Q: What is the target, and where does the binder sit?

A: It is the bleomycin resistance protein of Actinomycetes. The binder, a nanobody, covers a patch of strands and loops rich in aromatic side chains. All structures and binding effects here are model predictions, with no measurement behind them.

Q: The target sequence is: MDEEAIPVLRVADAAAAVRWYARLGFAAQWEHRFEPGLPAFVEVARGRVRLFLSEHAGDARPDTLVYLRVTDVDAVAAEFGVRVGEVPWAREVELRDPDGNRLRVGTPSG

The starting nanobody is: EVQLVESGGGLVKPGGSLRLSCAASGFTVSKAFMAWFRQAPGKEREFVSAIYFYGGTYYADSVKGRFTISRDNAKNSLYLQMNSLRAEDTAVYYCAASLPDDGGSPFRYFKTYWGQGTLVTVSS

Here is the predicted structure of the unmutated complex.
Amino acid sequence: MDEEAIPVLRVADAAAAVRWYARLGFAAQWEHRFEPGLPAFVEVARGRVRLFLSEHAGDARPDTLVYLRVTDVDAVAAEFGVRVGEVPWAREVELRDPDGNRLRVGTPSG
Amino acid sequence: EVQLVESGGGLVKPGGSLRLSCAASGFTVSKAFMAWFRQAPGKEREFVSAIYFYGGTYYADSVKGRFTISRDNAKNSLYLQMNSLRAEDTAVYYCAASLPDDGGSPFRYFKTYWGQGTLVTVSS
């Protein structure tokens, strides 16, 4: 049993968000919705990294920033058509999901 | 066995308050998606409020500012505080819980359990 932290990101449309996060290598693990038309709550995962995507207005705040440490930021940059920036500790890109949440994705420097 | 038992319904005058309770057994309320629904005579069941396992809450527009959902993990119970009640709030109120269903599927599936309901009547 390993403890973990799972960010909760506010999204307007979970299905659209799931498709966007799939481009970052996340796959939907489960979705909860009490009835059609009510807000969804979804878990997505990329390896051991998990995120919750919530349509619930009172849950997470919009515009949340998450730093995602990955082994190959160049693959991410290629998928999104963006340039990799450099800082002293990492090579990074910053992405915005469809709801304005920011994903800063980095690979540690050497 | 999952069971949900509502209580606290009754007759109340417009503008009054009432607190509904839902005692849960067979699971822990803090580990489930919990909700209140209601059904007036001759109408479809409608969503009232939800609280899910991380504590976020959601309310139907018709009850925002008047109703408050909460839970008490020590008593394993869900509550609905209803203030400023109106005749249109008259309904049978149902407690609902959605729990993961691990029955061999590679994709997680949730099953929703319902209580038998408690009647709230708002009348002069």

Numbering runs sequentially along each chain, not by an antibody scheme. Which residues meet?

A: Binder Phe33 in CDR1 rests against target Trp30, His32, Phe34 and Phe41. CDR2 reaches target Pro39, Phe41 and His56, while CDR3 follows the target strand from Gln29 to His32.

Q: What does Gly56Ser/Tyr58Leu/Pro100Leu/Phe107Val do to the binder?

A: Predicted affinity increases, and this candidate becomes the parent sequence, the base for further edits. In CDR2, Ser56 hydrogen-bonds to the backbone of target Gly58, and Leu58 touches target His56 as well as Pro39. In CDR3, Leu100 reaches target Trp30, while Val107 gives up target Gln29. A framework salt bridge to target Glu35 also goes. No single edit can take the credit.

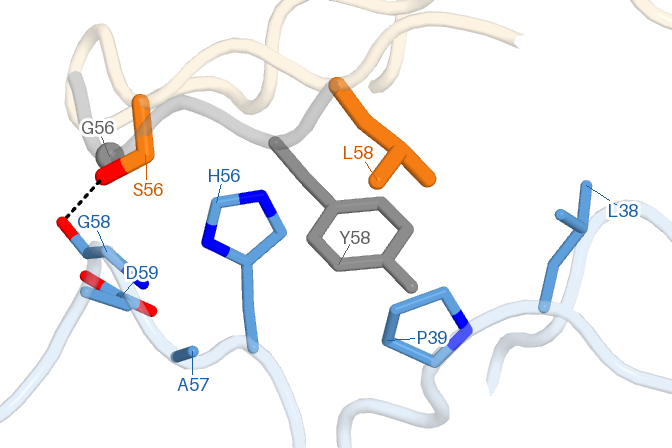
Tyr58Leu/Gly56Ser, with old side chains gray, new ones orange, and target Leu38, Pro39, His56, Gly58 and Asp59 blue. Here and below, any dashes link polar atoms that lie close in one sampled model; the text follows the consensus of the predictions, so the two can differ.

Q: What about Tyr54Lys in CDR2?

A: Computed binding goes down, so the parent sequence stays. The tyrosine lies against target Phe41 and Phe52, whereas lysine finds no lasting partner. A charge may be poorly suited to this nonpolar patch.

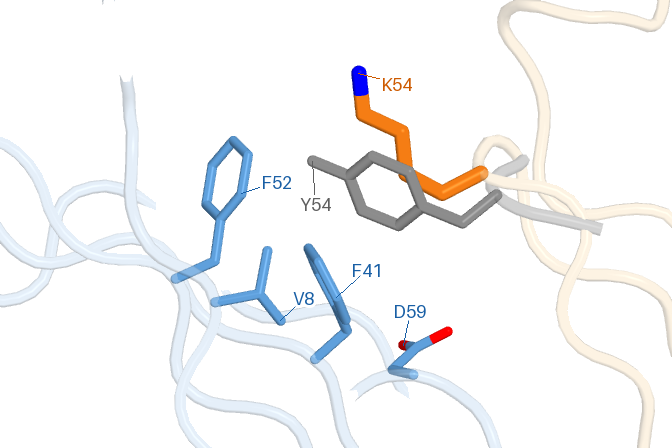
Tyr54Lys beside target Val8, Phe41, Phe52 and Asp59.

Q: And Phe33Val?

A: The predicted effect is negative, and the edit is dropped. Valine keeps target His32 and Phe34 but loses Phe41, and the binder shifts position. It is probably too short to span these rings.

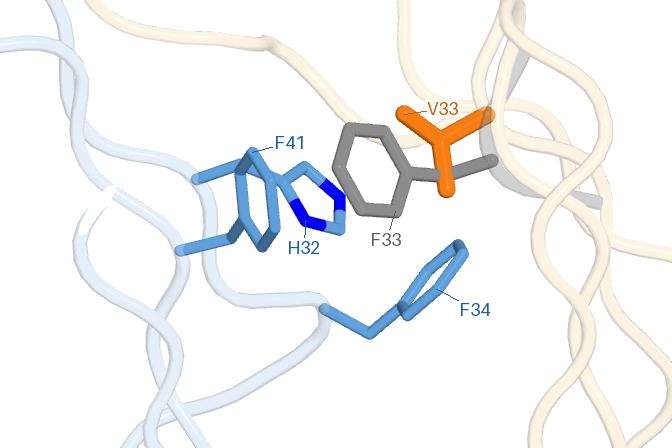
Phe33Val with target His32, Phe34 and Phe41.

Q: What happens with Tyr54Gly?

A: Predicted affinity is essentially unchanged, and tyrosine stays. Contact with target Phe41 and Phe52 disappears, while binder Ser56 gains a hydrogen bond to target Asp59. Either the ring contributes little or changes nearby make up for it.

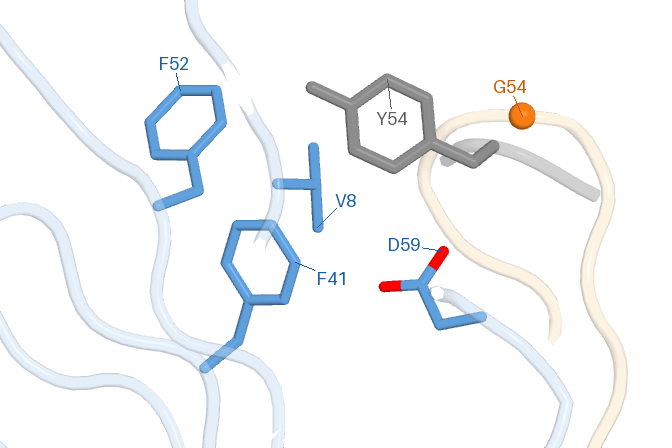
Tyr54Gly near target Val8, Phe41, Phe52 and Asp59.

Q: How does Tyr54Asn/Thr57His/Leu100Tyr/Arg108Gln fare?

A: It is computed to be unfavorable and is not kept. Binder Asn54 trades aromatic packing for a hydrogen bond to target Asp59. Binder Gln108 removes a like charge near target Arg50 but loses target Trp30. The other two positions keep their contacts. Lost packing may outweigh the polar gains.

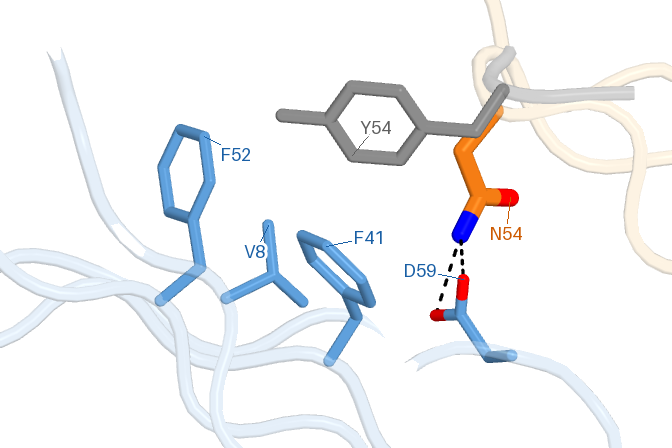
Tyr54Asn with target Val8, Phe41, Phe52 and Asp59.

Q: And Phe33Ser/Leu58Tyr/Arg108Tyr/Phe110Tyr?

A: Computed binding goes down sharply, and the candidate is set aside. Its placement on the target is too uncertain to read contacts from. Losing the central ring of binder Phe33 is a plausible cause, but the edits cannot be separated.

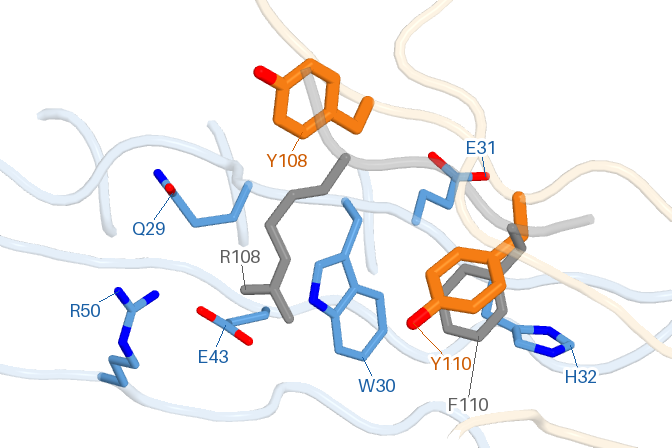
Phe110Tyr/Arg108Tyr with target Gln29, Trp30, Glu31, His32, Glu43 and Arg50.

Q: What does Tyr52Val do in CDR2?

A: The modelled interaction gets weaker, so tyrosine remains. Valine still touches target His56, but binder Thr57 loses its backbone hydrogen bond to that histidine and binder Leu58 no longer rests on it. The larger ring may support the surrounding loop.

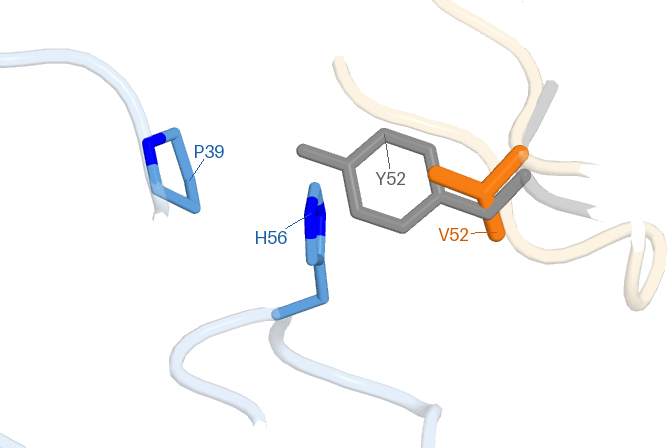
Tyr52Val beside target Pro39 and His56.

Q: What about Phe33Leu?

A: Predicted affinity decreases, and phenylalanine stays. Like valine, leucine holds target His32 and Phe34 but misses Phe41. Hydrophobicity alone seems insufficient without the ring's reach and flat face.

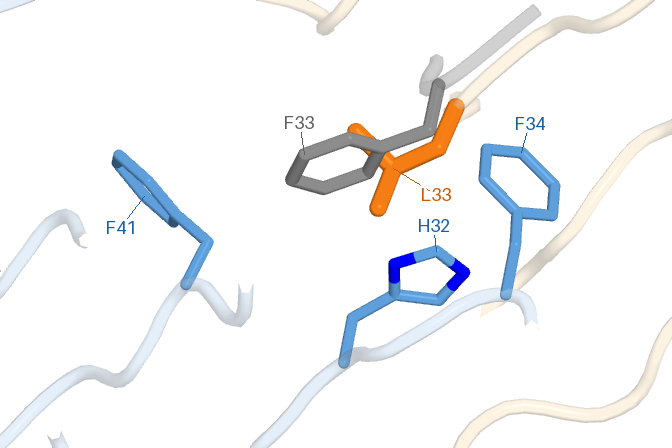
Phe33Leu with target His32, Phe34 and Phe41.

Q: And Phe33Leu/Ala50Phe/Thr57Tyr/Ser98Leu?

A: The predicted effect is strongly negative, so none of these is kept. No reliable bound arrangement emerges. In the parent sequence, binder Ala50 touches target Phe34, and binder Ser98 hydrogen-bonds to target His32. Crowding at the former and a lost hydroxyl at the latter could add to the cost of Phe33Leu.

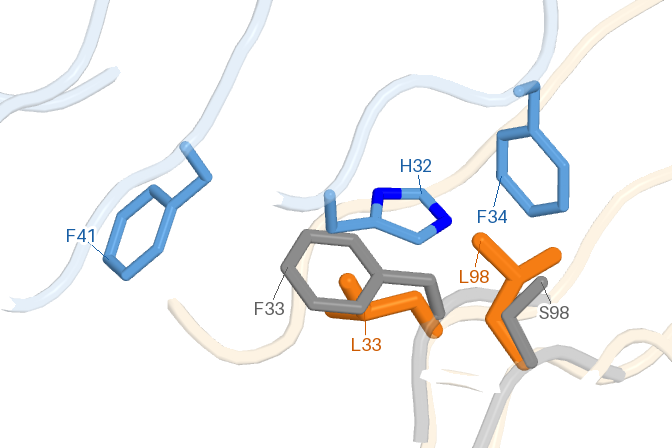
Ser98Leu/Phe33Leu laid onto the parent sequence's pose, with target His32, Phe34 and Phe41.

Q: How does Ser98Thr in CDR3 fare?

A: It is computed to be unfavorable and is dropped. Threonine still touches target His32 but loses serine's hydrogen bond to it, along with the contact to target Phe34. Its extra methyl may turn the hydroxyl away.

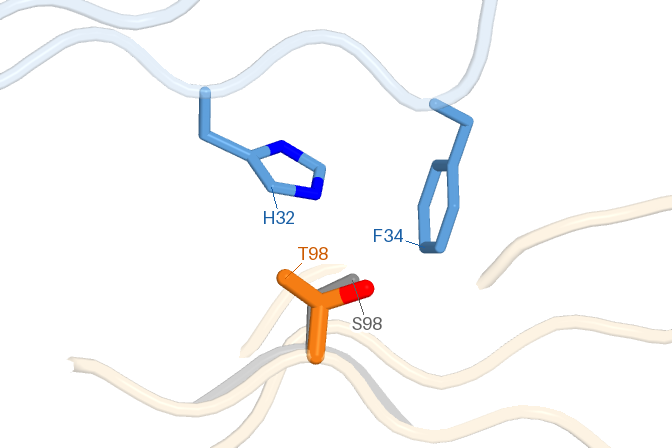
Ser98Thr beside target His32 and Phe34.

Q: And Ser98His?

A: Computed binding goes up, and the edit joins the parent sequence. Histidine keeps the hydrogen bond to target His32 and the packing against His32 and Phe34. Binder Phe47 and Tyr52 now meet target Phe34, and binder Phe33 regains target Trp30. A ring that also hydrogen-bonds seems to suit this aromatic, partly polar spot.

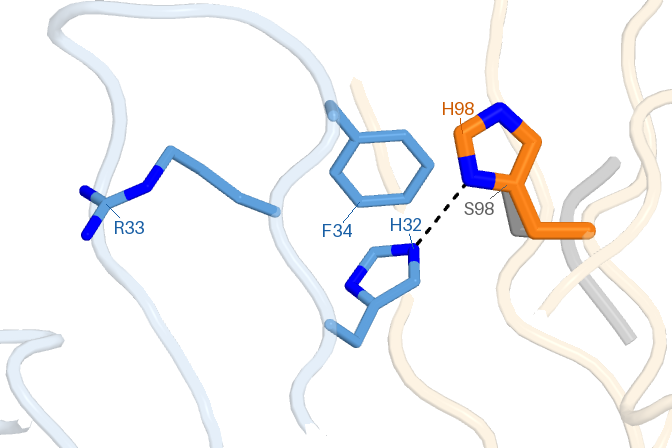
Ser98His with target His32, Arg33 and Phe34.

Q: What does Tyr54Leu do?

A: The modelled interaction gets stronger, making this the new parent sequence. Tyrosine at this stage touches target Phe41 and hydrogen-bonds to target Asp59. Leucine gives up Asp59, keeps Phe41 and adds target Val8, while binder Tyr52 gains a hydrogen bond to the backbone of target Pro39. A compact nonpolar side chain may let CDR2 settle more snugly.

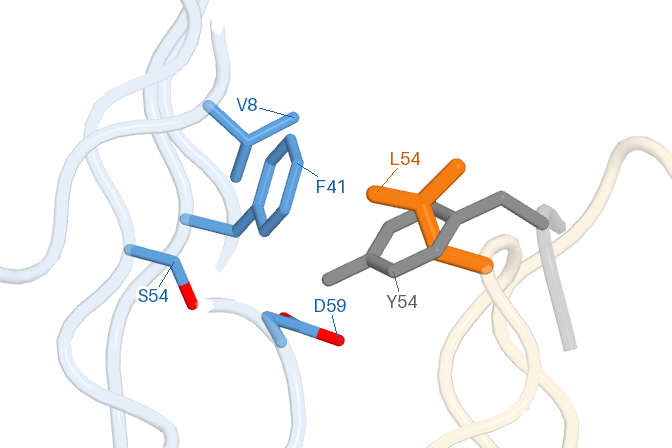
Tyr54Leu among target Val8, Phe41, Ser54 and Asp59.

Q: What about Phe33Thr/Ala50Trp/Thr57Tyr/Pro106His?

A: Predicted affinity decreases greatly, and the parent sequence stands. The candidate cannot be placed with confidence. It removes binder Phe33's ring and adds bulk where binder Ala50 meets target Phe34, either of which might disrupt the fit.

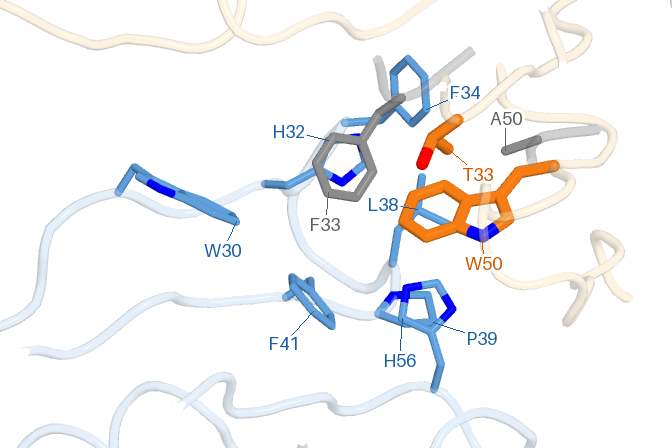
Phe33Thr/Ala50Trp with target Trp30, His32, Phe34, Leu38, Pro39, Phe41 and His56.

Q: And Phe110Leu in CDR3?

A: Computed binding stays about level, and phenylalanine is retained. Leucine covers the same target residues, Trp30, Glu31 and His32, so an aromatic ring appears optional here.

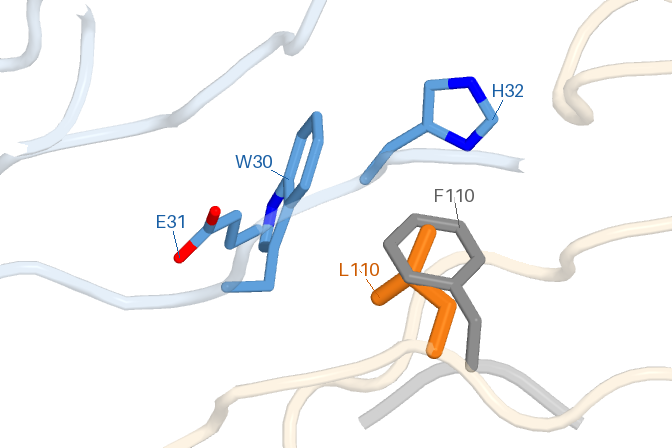
Phe110Leu beside target Trp30, Glu31 and His32.

Q: How does Phe33Leu/Ser56Ile/Leu100Arg/Tyr109Asp fare?

A: The modelled interaction gets much weaker, and the candidate is dropped. Binder Ile56 cannot make serine's hydrogen bonds to target Gly58 and Asp59, and binder Leu33 loses target Trp30 and Phe41. Binder Arg100 still touches Trp30, and position 109 has no stable contact either way. Both losses may contribute.

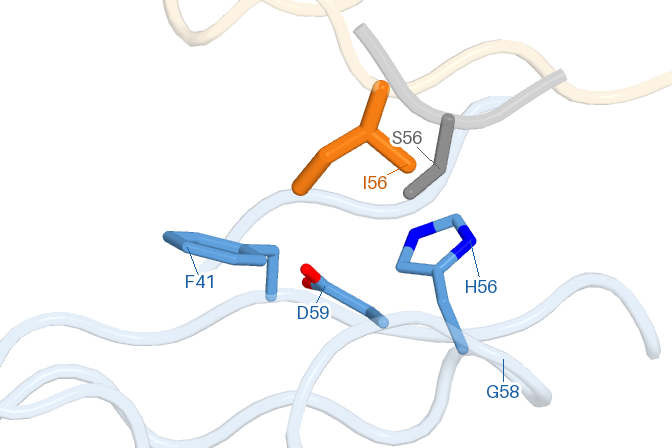
Ser56Ile with target Phe41, His56, Gly58 and Asp59.

Q: What happens with Phe110Tyr?

A: The predicted effect is negative, so it is not kept. Tyrosine retains target His32 but loses Trp30 and Glu31. Since leucine is tolerated, the added hydroxyl probably fits poorly and displaces the ring.

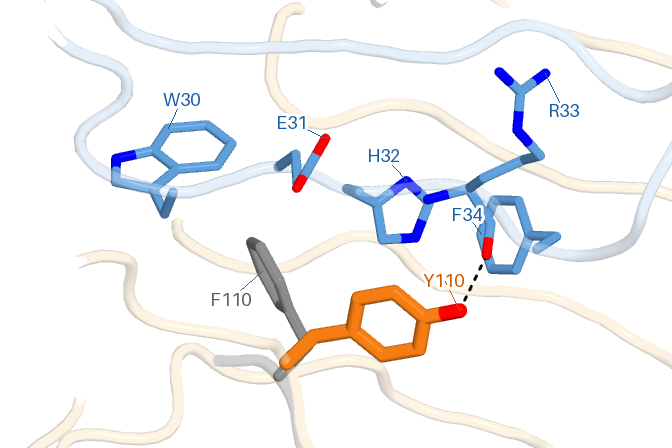
Phe110Tyr along target Trp30 through Phe34.

Q: And Leu54Trp?

A: It is computed to be highly unfavorable, and leucine stays. Tryptophan keeps target Phe41 but exchanges target Val8 for His56. Binder Phe33 loses Phe41, and binder Tyr52 loses its hold on target Pro39. The large ring appears to push its neighbors out of place.

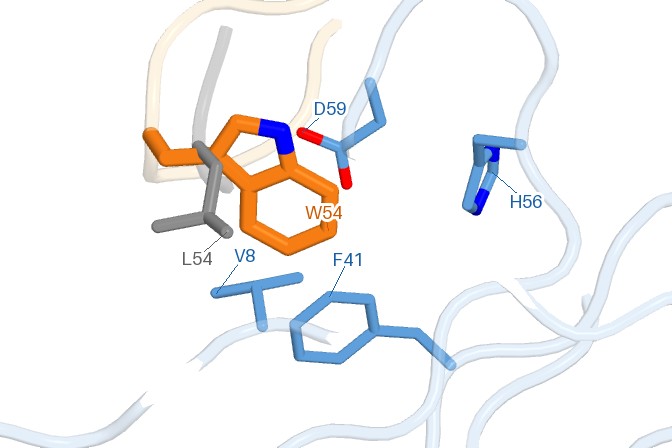
Leu54Trp among target Val8, Phe41, His56 and Asp59.

Q: What does His98Ile do?

A: Computed binding goes down steeply, so histidine remains. Isoleucine still lies against target His32 and Phe34, but the hydrogen bond to His32 is gone. Together with the threonine result, this suggests that the bond matters.

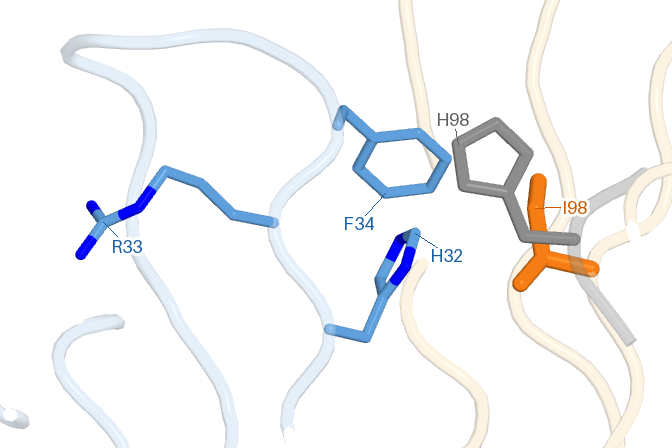
His98Ile with target His32, Arg33 and Phe34.

Q: And Leu54Tyr/Leu58Tyr/His98Asp/Gly104Ser?

A: Predicted affinity decreases markedly, and the parent sequence stands. Binder Tyr54 loses target Val8, while binder Tyr58 leaves target Leu38 and hydrogen-bonds to target His56. Binder Ser104 makes no lasting contact, and binder Asp98 keeps histidine's contacts, including the bond. The contacts hardly explain so large a drop, though burying aspartate's charge could be costly.

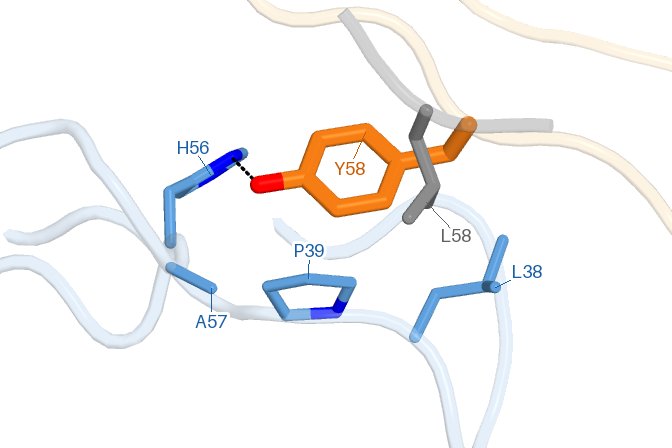
Leu58Tyr beside target Leu38, Pro39, His56 and Ala57.

Q: Which candidate is best overall?

A: The one carrying Tyr54Leu/Gly56Ser/Tyr58Leu/Ser98His/Pro100Leu/Phe107Val. Its computed binding is far stronger than the starting nanobody's, and its interface is predicted with confidence.

Its sequence is: EVQLVESGGGLVKPGGSLRLSCAASGFTVSKAFMAWFRQAPGKEREFVSAIYFLGSTLYADSVKGRFTISRDNAKNSLYLQMNSLRAEDTAVYYCAAHLLDDGGSPVRYFKTYWGQGTLVTVSS

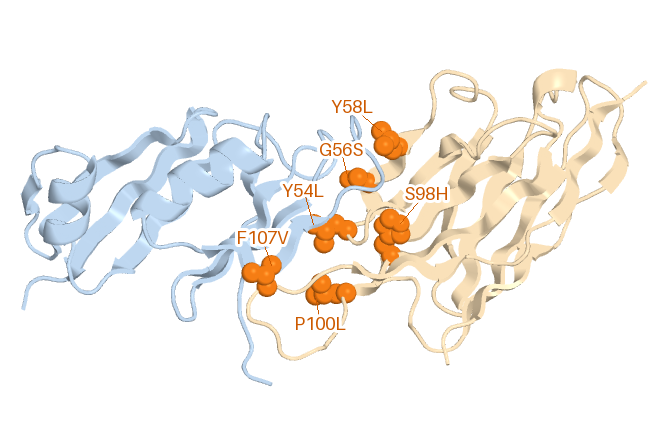
The whole final complex, with the target pale blue, the binder pale orange and side chains that differ from the start as orange spheres.

Q: What does this target want from a binder?

A: The predictions favor phenylalanine at binder position 33, spanning target Trp30, His32, Phe34 and Phe41. At binder 98 they favor a hydrogen bond to target His32, with histidine ahead of serine. At binder 54 they prefer leucine, against target Val8 and Phe41.

In support, they favor binder Tyr52 beside target Pro39 and His56, and either phenylalanine or leucine at binder 110. Binder Ser56, Leu58 and Leu100 add hydrogen bonds and packing around the edge, although their benefit is seen only within a group of edits.

On the binder, the predictions argue against shrinking 33 or 52, lysine or tryptophan at 54, threonine or isoleucine at 98, and tyrosine at 110. Bulky rings at 50 and 57 are also suspect, but they appear only alongside other edits.